Tuning a minibinder against the DsbD N-terminal domain

A cysteine sits in a loop of this binding site, with a leucine on either side and a pair of prolines just beyond. It belongs to our target, a Terriglobus protein containing the N-terminal domain of the thiol:disulfide interchange protein DsbD.

Target sequence: MQFAQKYSVAVVFVLSCLCWKAQAQRPSEVVKWSTEVTKATTTATQLTLSATVADGWHIYALSQPAGGPTPLKISVPSNSSYVLQAPVTDTSVVRHFDSNFNMETVYYLKAANFNLTLKPAGATAAETTPIDVRYQACSDRLCLPPYTAHLTASLKRR

Starting binder, 66 residues: DEEKREKEIRELYQIFLRAANAFFDDLLDFVENNEDEDEEEIEEIEDMEEEFWLDLNEIYLSLLSQ

Every structure and binding outcome here is computed rather than measured. The binder lays two helices across that cysteine, target C143, and the surrounding surface. Each round mutates the best design so far and is judged against it.

Round 1. In our computational screen, E49I is predicted to strengthen binding greatly. The binder's glutamate forms a salt bridge with target R134 and rests on P146, while the isoleucine has no lasting contact. The benefit may be indirect, since binder F24 now settles against target P145 and P146, and binder L28 against R134. E49I is carried forward.

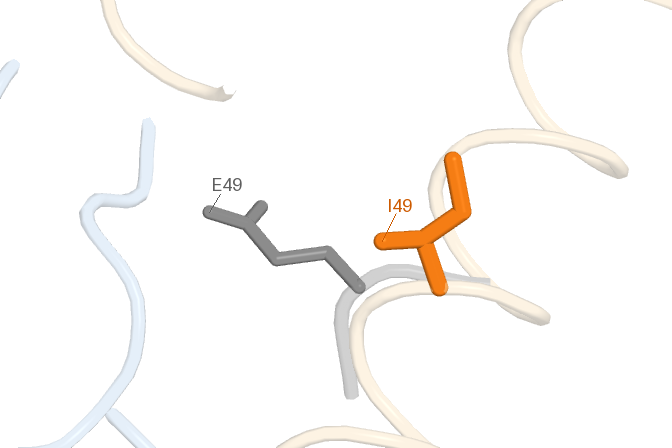
E49I, with the old binder laid onto the new pose, the old side chain gray and the new one orange; target residues, otherwise blue, are too distant to draw. These views use one predicted model apiece and draw its polar contacts as dashes; some don't hold up in repeat predictions, and the text doesn't count them.

Round 2. For the R10Y variant, the predicted affinity improves. The arginine has no steady partner, whereas the tyrosine hydrogen-bonds to the backbones and side chains of target S99 and N100 and leans on R141. A neutral ring probably suits this positively charged neighbor better than another arginine does. R10Y is kept.

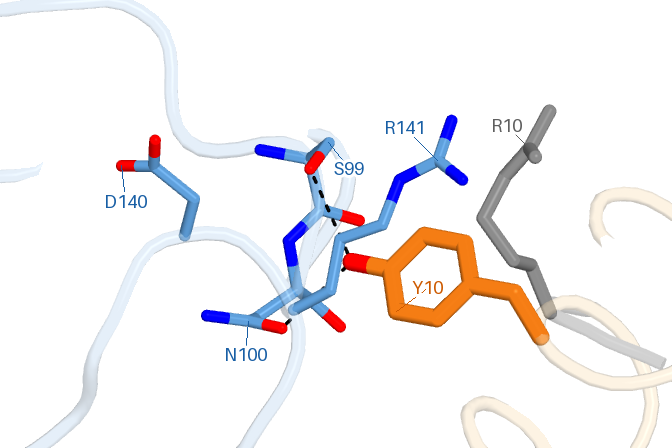
R10Y beside target S99, N100, D140 and R141.

Round 3. D25N + E50F + W53H likely makes a better binder than the best design so far, by prediction. Binder D25 only grazes the target, but N25 hydrogen-bonds to T70 and the backbone of G68 and P69. Binder F50 adds target P27 to the glutamate's contacts with P145 and Y147. Binder H53 stays on target P145 and P146 but gives up the tryptophan's contacts with C143 and L144. All three are kept, and none can be credited alone.

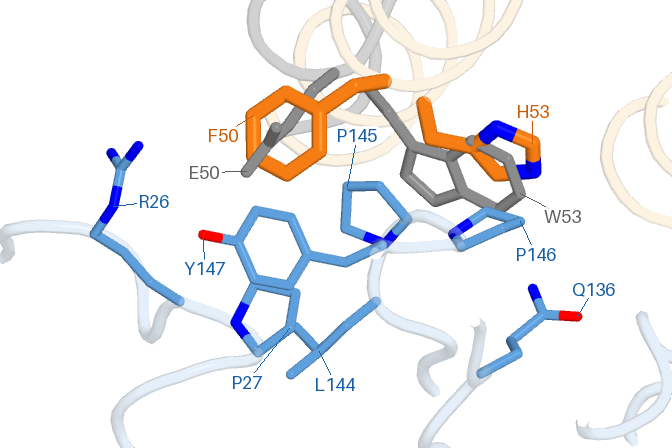
E50F and W53H with nearby target residues, including P27, P145, P146 and Y147.

Round 4. E46K is expected to leave the binder holding the target less tightly. Binder E46 makes a salt bridge with target R134 and a hydrogen bond to T148. Lysine keeps neither, and its positive charge is presumably unwelcome near the arginine. E46 stays.

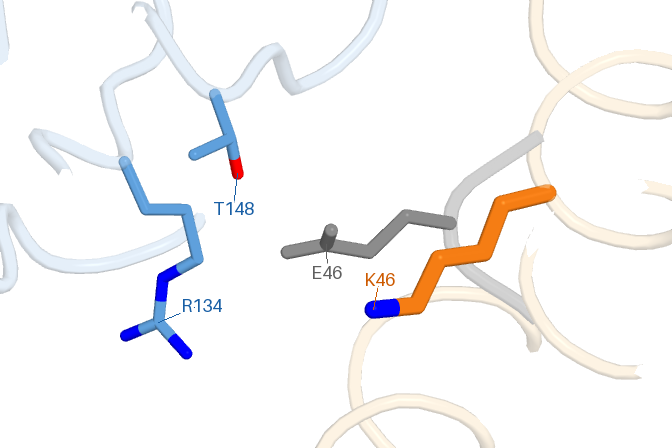
E46K with target R134 and T148.

Round 5. With L17M on the binder, predicted binding is down against the best design so far. Both side chains nestle against target N100, F101 and C143, although binder H53 shifts from target P146 toward C143 and L144. The contacts offer no clear explanation. Leucine stays.

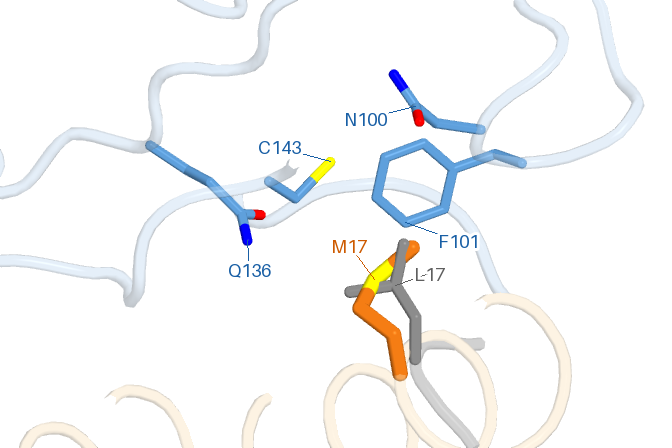
L17M among target N100, F101, Q136 and C143.

Round 6. Y13Q is predicted to weaken binding sharply. The binder's tyrosine lies against target L142 and hydrogen-bonds to the backbone of C143, while glutamine merely brushes L142. Binder Y10 also loses its bonds to target N100. The ring seems to supply both a packing surface and the reach to place a hydroxyl, and it is retained.

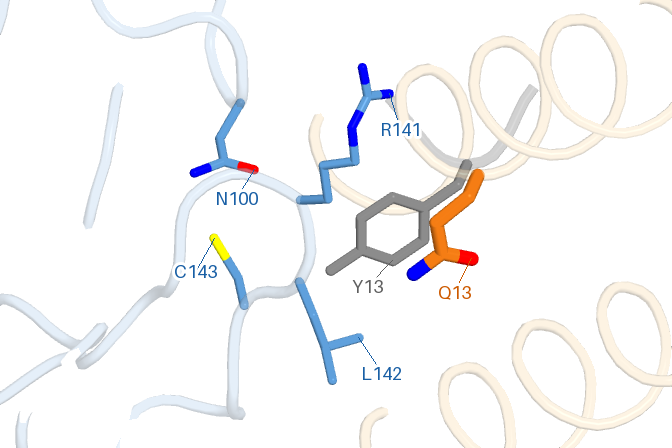
Y13Q near target N100, R141, L142 and C143.

Round 7. For the N34S variant, the computed affinity holds steady. This position lies in the binder's loop, where neither residue makes a lasting contact with the target. The mutation is not adopted.

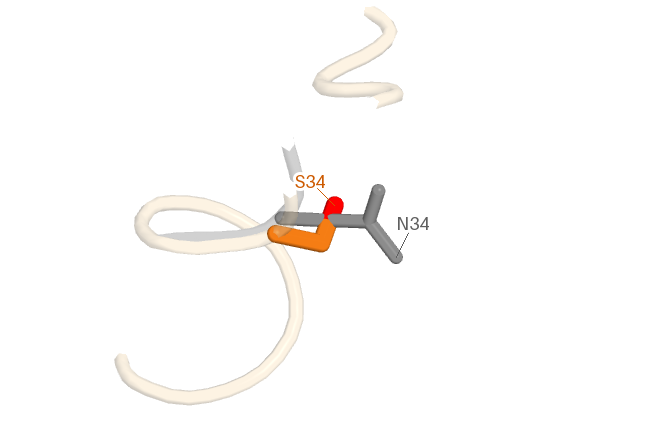
N34S, with no target residue close enough to draw.

Round 8. S62A gives a binder modelled as likely on par with the best design so far. Near the end of the second helix, neither serine nor alanine engages the target, so the hydroxyl appears to matter little. S62 stays.

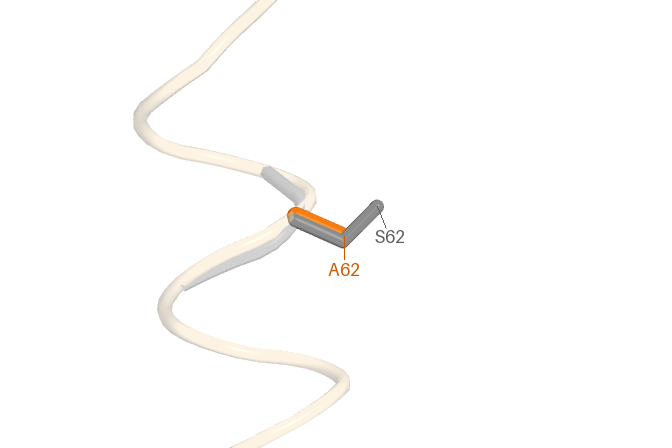
S62A, with no target residue within drawing range.

Round 9. E39Q is expected to leave the binder holding on just as tightly. Binder E39 hydrogen-bonds to the backbone and side chain of target S78, and glutamine lets go of both. Those bonds apparently contribute little. The mutation is set aside.

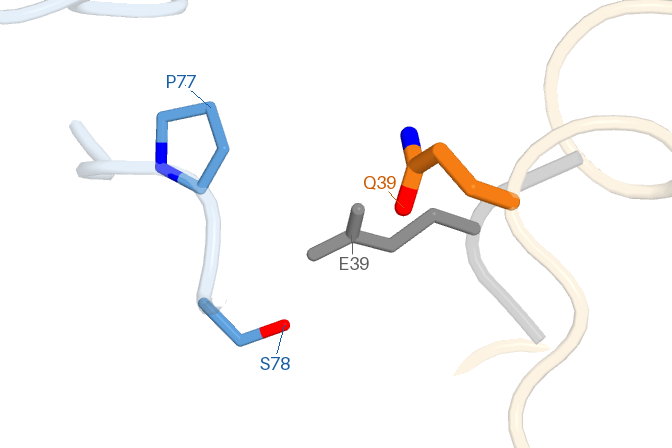
E39Q beside target P77 and S78.

Round 10. With N25M, computed binding goes down. Methionine touches target T70 and P71 but cannot reproduce the asparagine's hydrogen bonds to G68, P69 and T70. Binder N21 loses its bond to G68 as well. This target loop seems to prefer a polar amide to a greasy chain, and N25 stays.

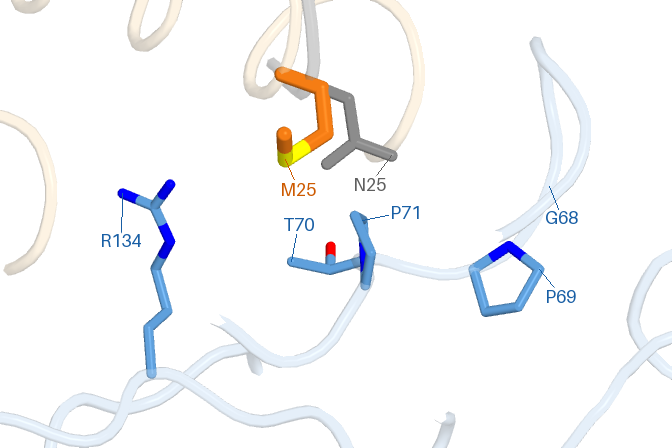
N25M with target G68, P69, T70, P71 and R134.

Round 11. In our screen, Q14R + I49E + F52A is predicted to leave binding about unchanged. Binder R14 keeps the glutamine's bond to the backbone of target S99, and position 52 has no steady contact either way. Binder E49 regains its salt bridge with target R134, while binder L28 loses touch with that arginine. Undoing round 1 thus costs surprisingly little. The other mutations, or those adopted since, may compensate, but the contacts do not settle it. The set is not kept.

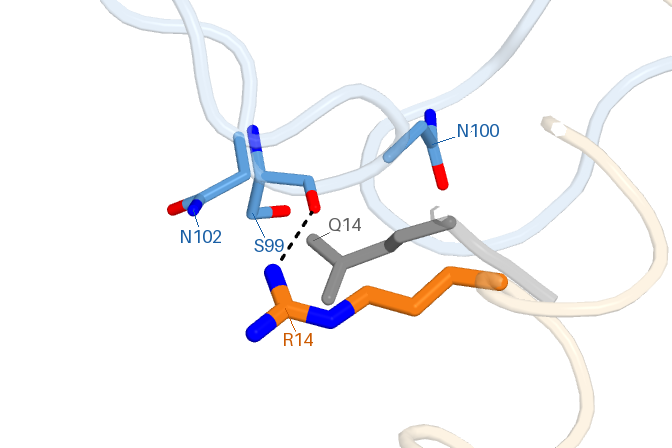
Q14R near target S99, N100 and N102.

Round 12. For the E46Y variant, the predicted affinity declines steeply. Tyrosine trades the glutamate's links to target R134 and T148 for a hydrogen bond to the backbone of P146. Together with the lysine result, this suggests that the position needs its negative charge. E46 stays.

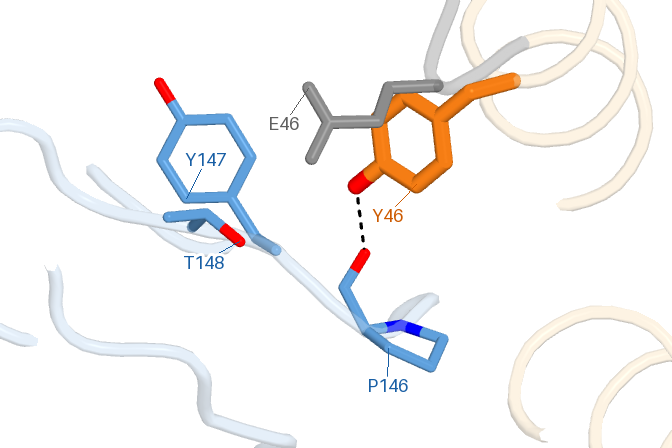
E46Y with target P146, Y147 and T148, the old binder laid onto the new pose.

Round 13. Y10R likely makes a poorer binder than the best design so far, according to the prediction. Arginine still hydrogen-bonds to target S99 and N100, and even adds bonds to the backbone of D140 and R141. However, it puts a positive charge beside R141, and repulsion plausibly outweighs the additions. Tyrosine stays.

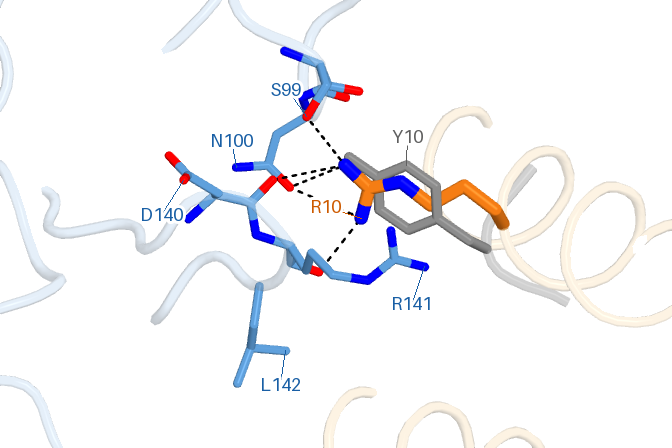
Y10R among target S99, N100, D140, R141 and L142.

Round 14. Y13M + L28Q + H53M is expected to loosen the binder's hold. Binder M13 loses the tyrosine's contacts with target L142 and C143. Binder Q28 still lies against target R134, and binder M53 keeps P145 but not P146. Round 6 makes position 13 a reasonable suspect, though the effects cannot be separated. All three are dropped.

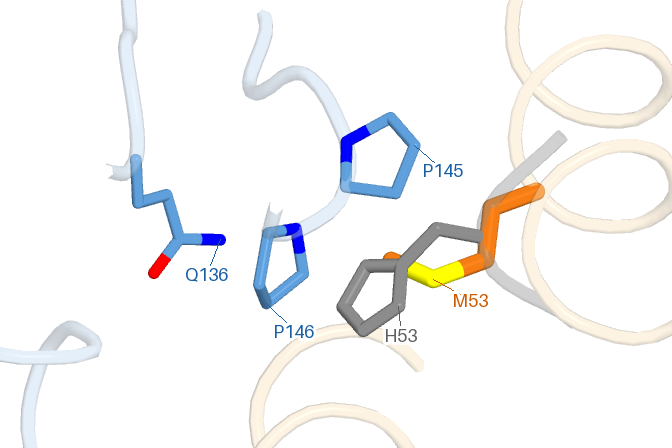
H53M beside target Q136, P145 and P146.

Round 15. With E39Y on the binder, predicted binding is flat. Tyrosine preserves the hydrogen bonds to target S78 and adds contact with P77. As with glutamine, changing the contacts here seems to make little difference. E39 stays.

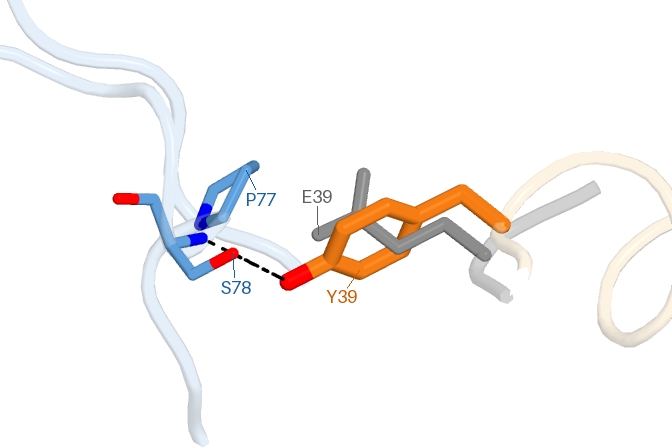
E39Y beside target P77 and S78.

Round 16. R18I is predicted to leave binding much the same. Both arginine and isoleucine rest against target F101, which suggests that a hydrocarbon surface is enough here and the charge is dispensable. The mutation is not carried forward.

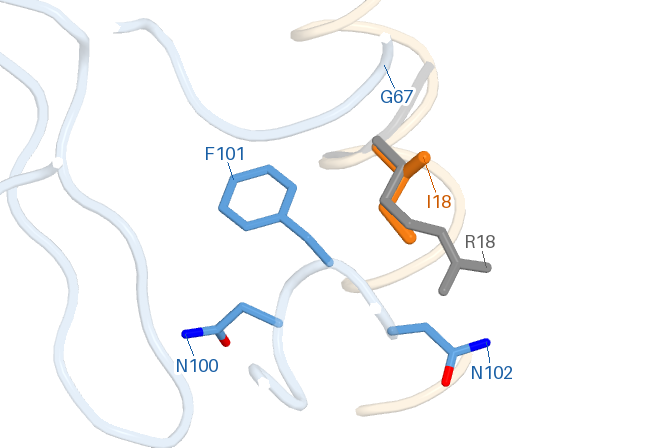
R18I near target G67, N100, F101 and N102.

Round 17. For the L28I + E46Y + L54V variant, the modelled affinity falls sharply, and the binder shifts on the target. Binder I28 keeps target R134 and adds P146, while position 54 moves from target P145 to A24. Binder Y46 engages target Y147 and T148 but forfeits the salt bridge with R134. E46Y alone causes a large predicted loss, so it could account for this one. The set is discarded.

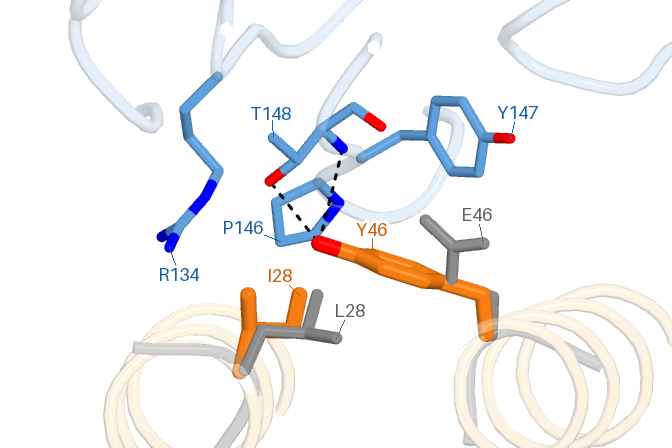
E46Y and L28I with target R134, P146, Y147 and T148, the old binder laid onto the new pose.

Round 18. Q14Y + E32Y + E39V is expected to leave the binder holding the target far less tightly. Beforehand, binder Q14 bonds to target S99, binder E39 to S78, and binder E32 forms salt bridges with K73 and R134. The variant cannot be placed reliably on the target, so its contacts are unknown. Since positions 14 and 39 tolerate other changes, the lost charge at 32 is a plausible but unproven cause. None is kept.

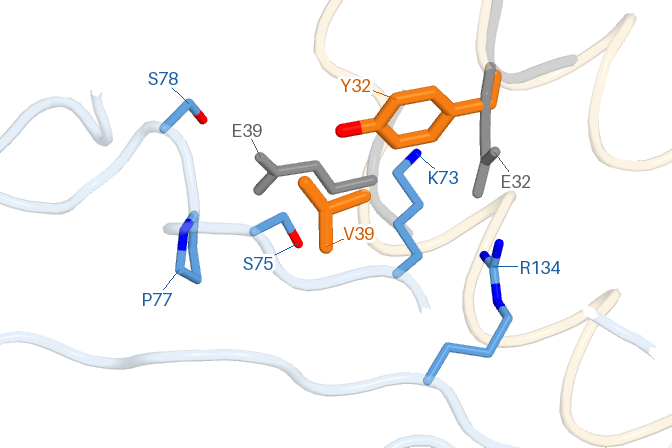
E32Y and E39V with target K73, S75, P77, S78 and R134, the variant laid onto the earlier design's pose.

The best design overall comes from round 3 and carries R10Y + D25N + E49I + E50F + W53H. It is predicted to bind far better than the start, with a confidently modelled interface.

Final sequence: DEEKREKEIYELYQIFLRAANAFFNDLLDFVENNEDEDEEEIEEIEDMIFEFHLDLNEIYLSLLSQ

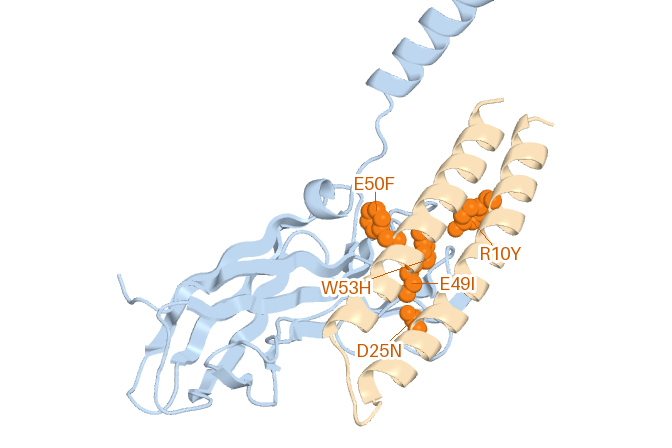
The final complex, with the target pale blue, the binder pale orange and the side chains that differ from the start as orange spheres.

So what does this target want? On the binder's first helix, the predictions favor tyrosines at 10 and 13, which combine packing with hydrogen bonds to the target loops around N100 and C143. They prefer leucine to methionine at 17, against target F101, and asparagine to methionine at 25, along G68 to T70.

On the second helix, they favor glutamate at 46, paired with target R134. Binder E32 shares that arginine and may also be worth preserving. Isoleucine at 49, phenylalanine at 50 and histidine at 53 cover target P145 and P146, though the isoleucine's advantage seems to depend on context and the other two are supported only as part of a group. Binder positions 18, 34, 39 and 62 tolerate the substitutions tried. The changes to avoid, as far as the predictions go, are a positive charge beside target R141 or R134, a flexible chain in place of binder Y13, and the loss of the acid at binder position 46.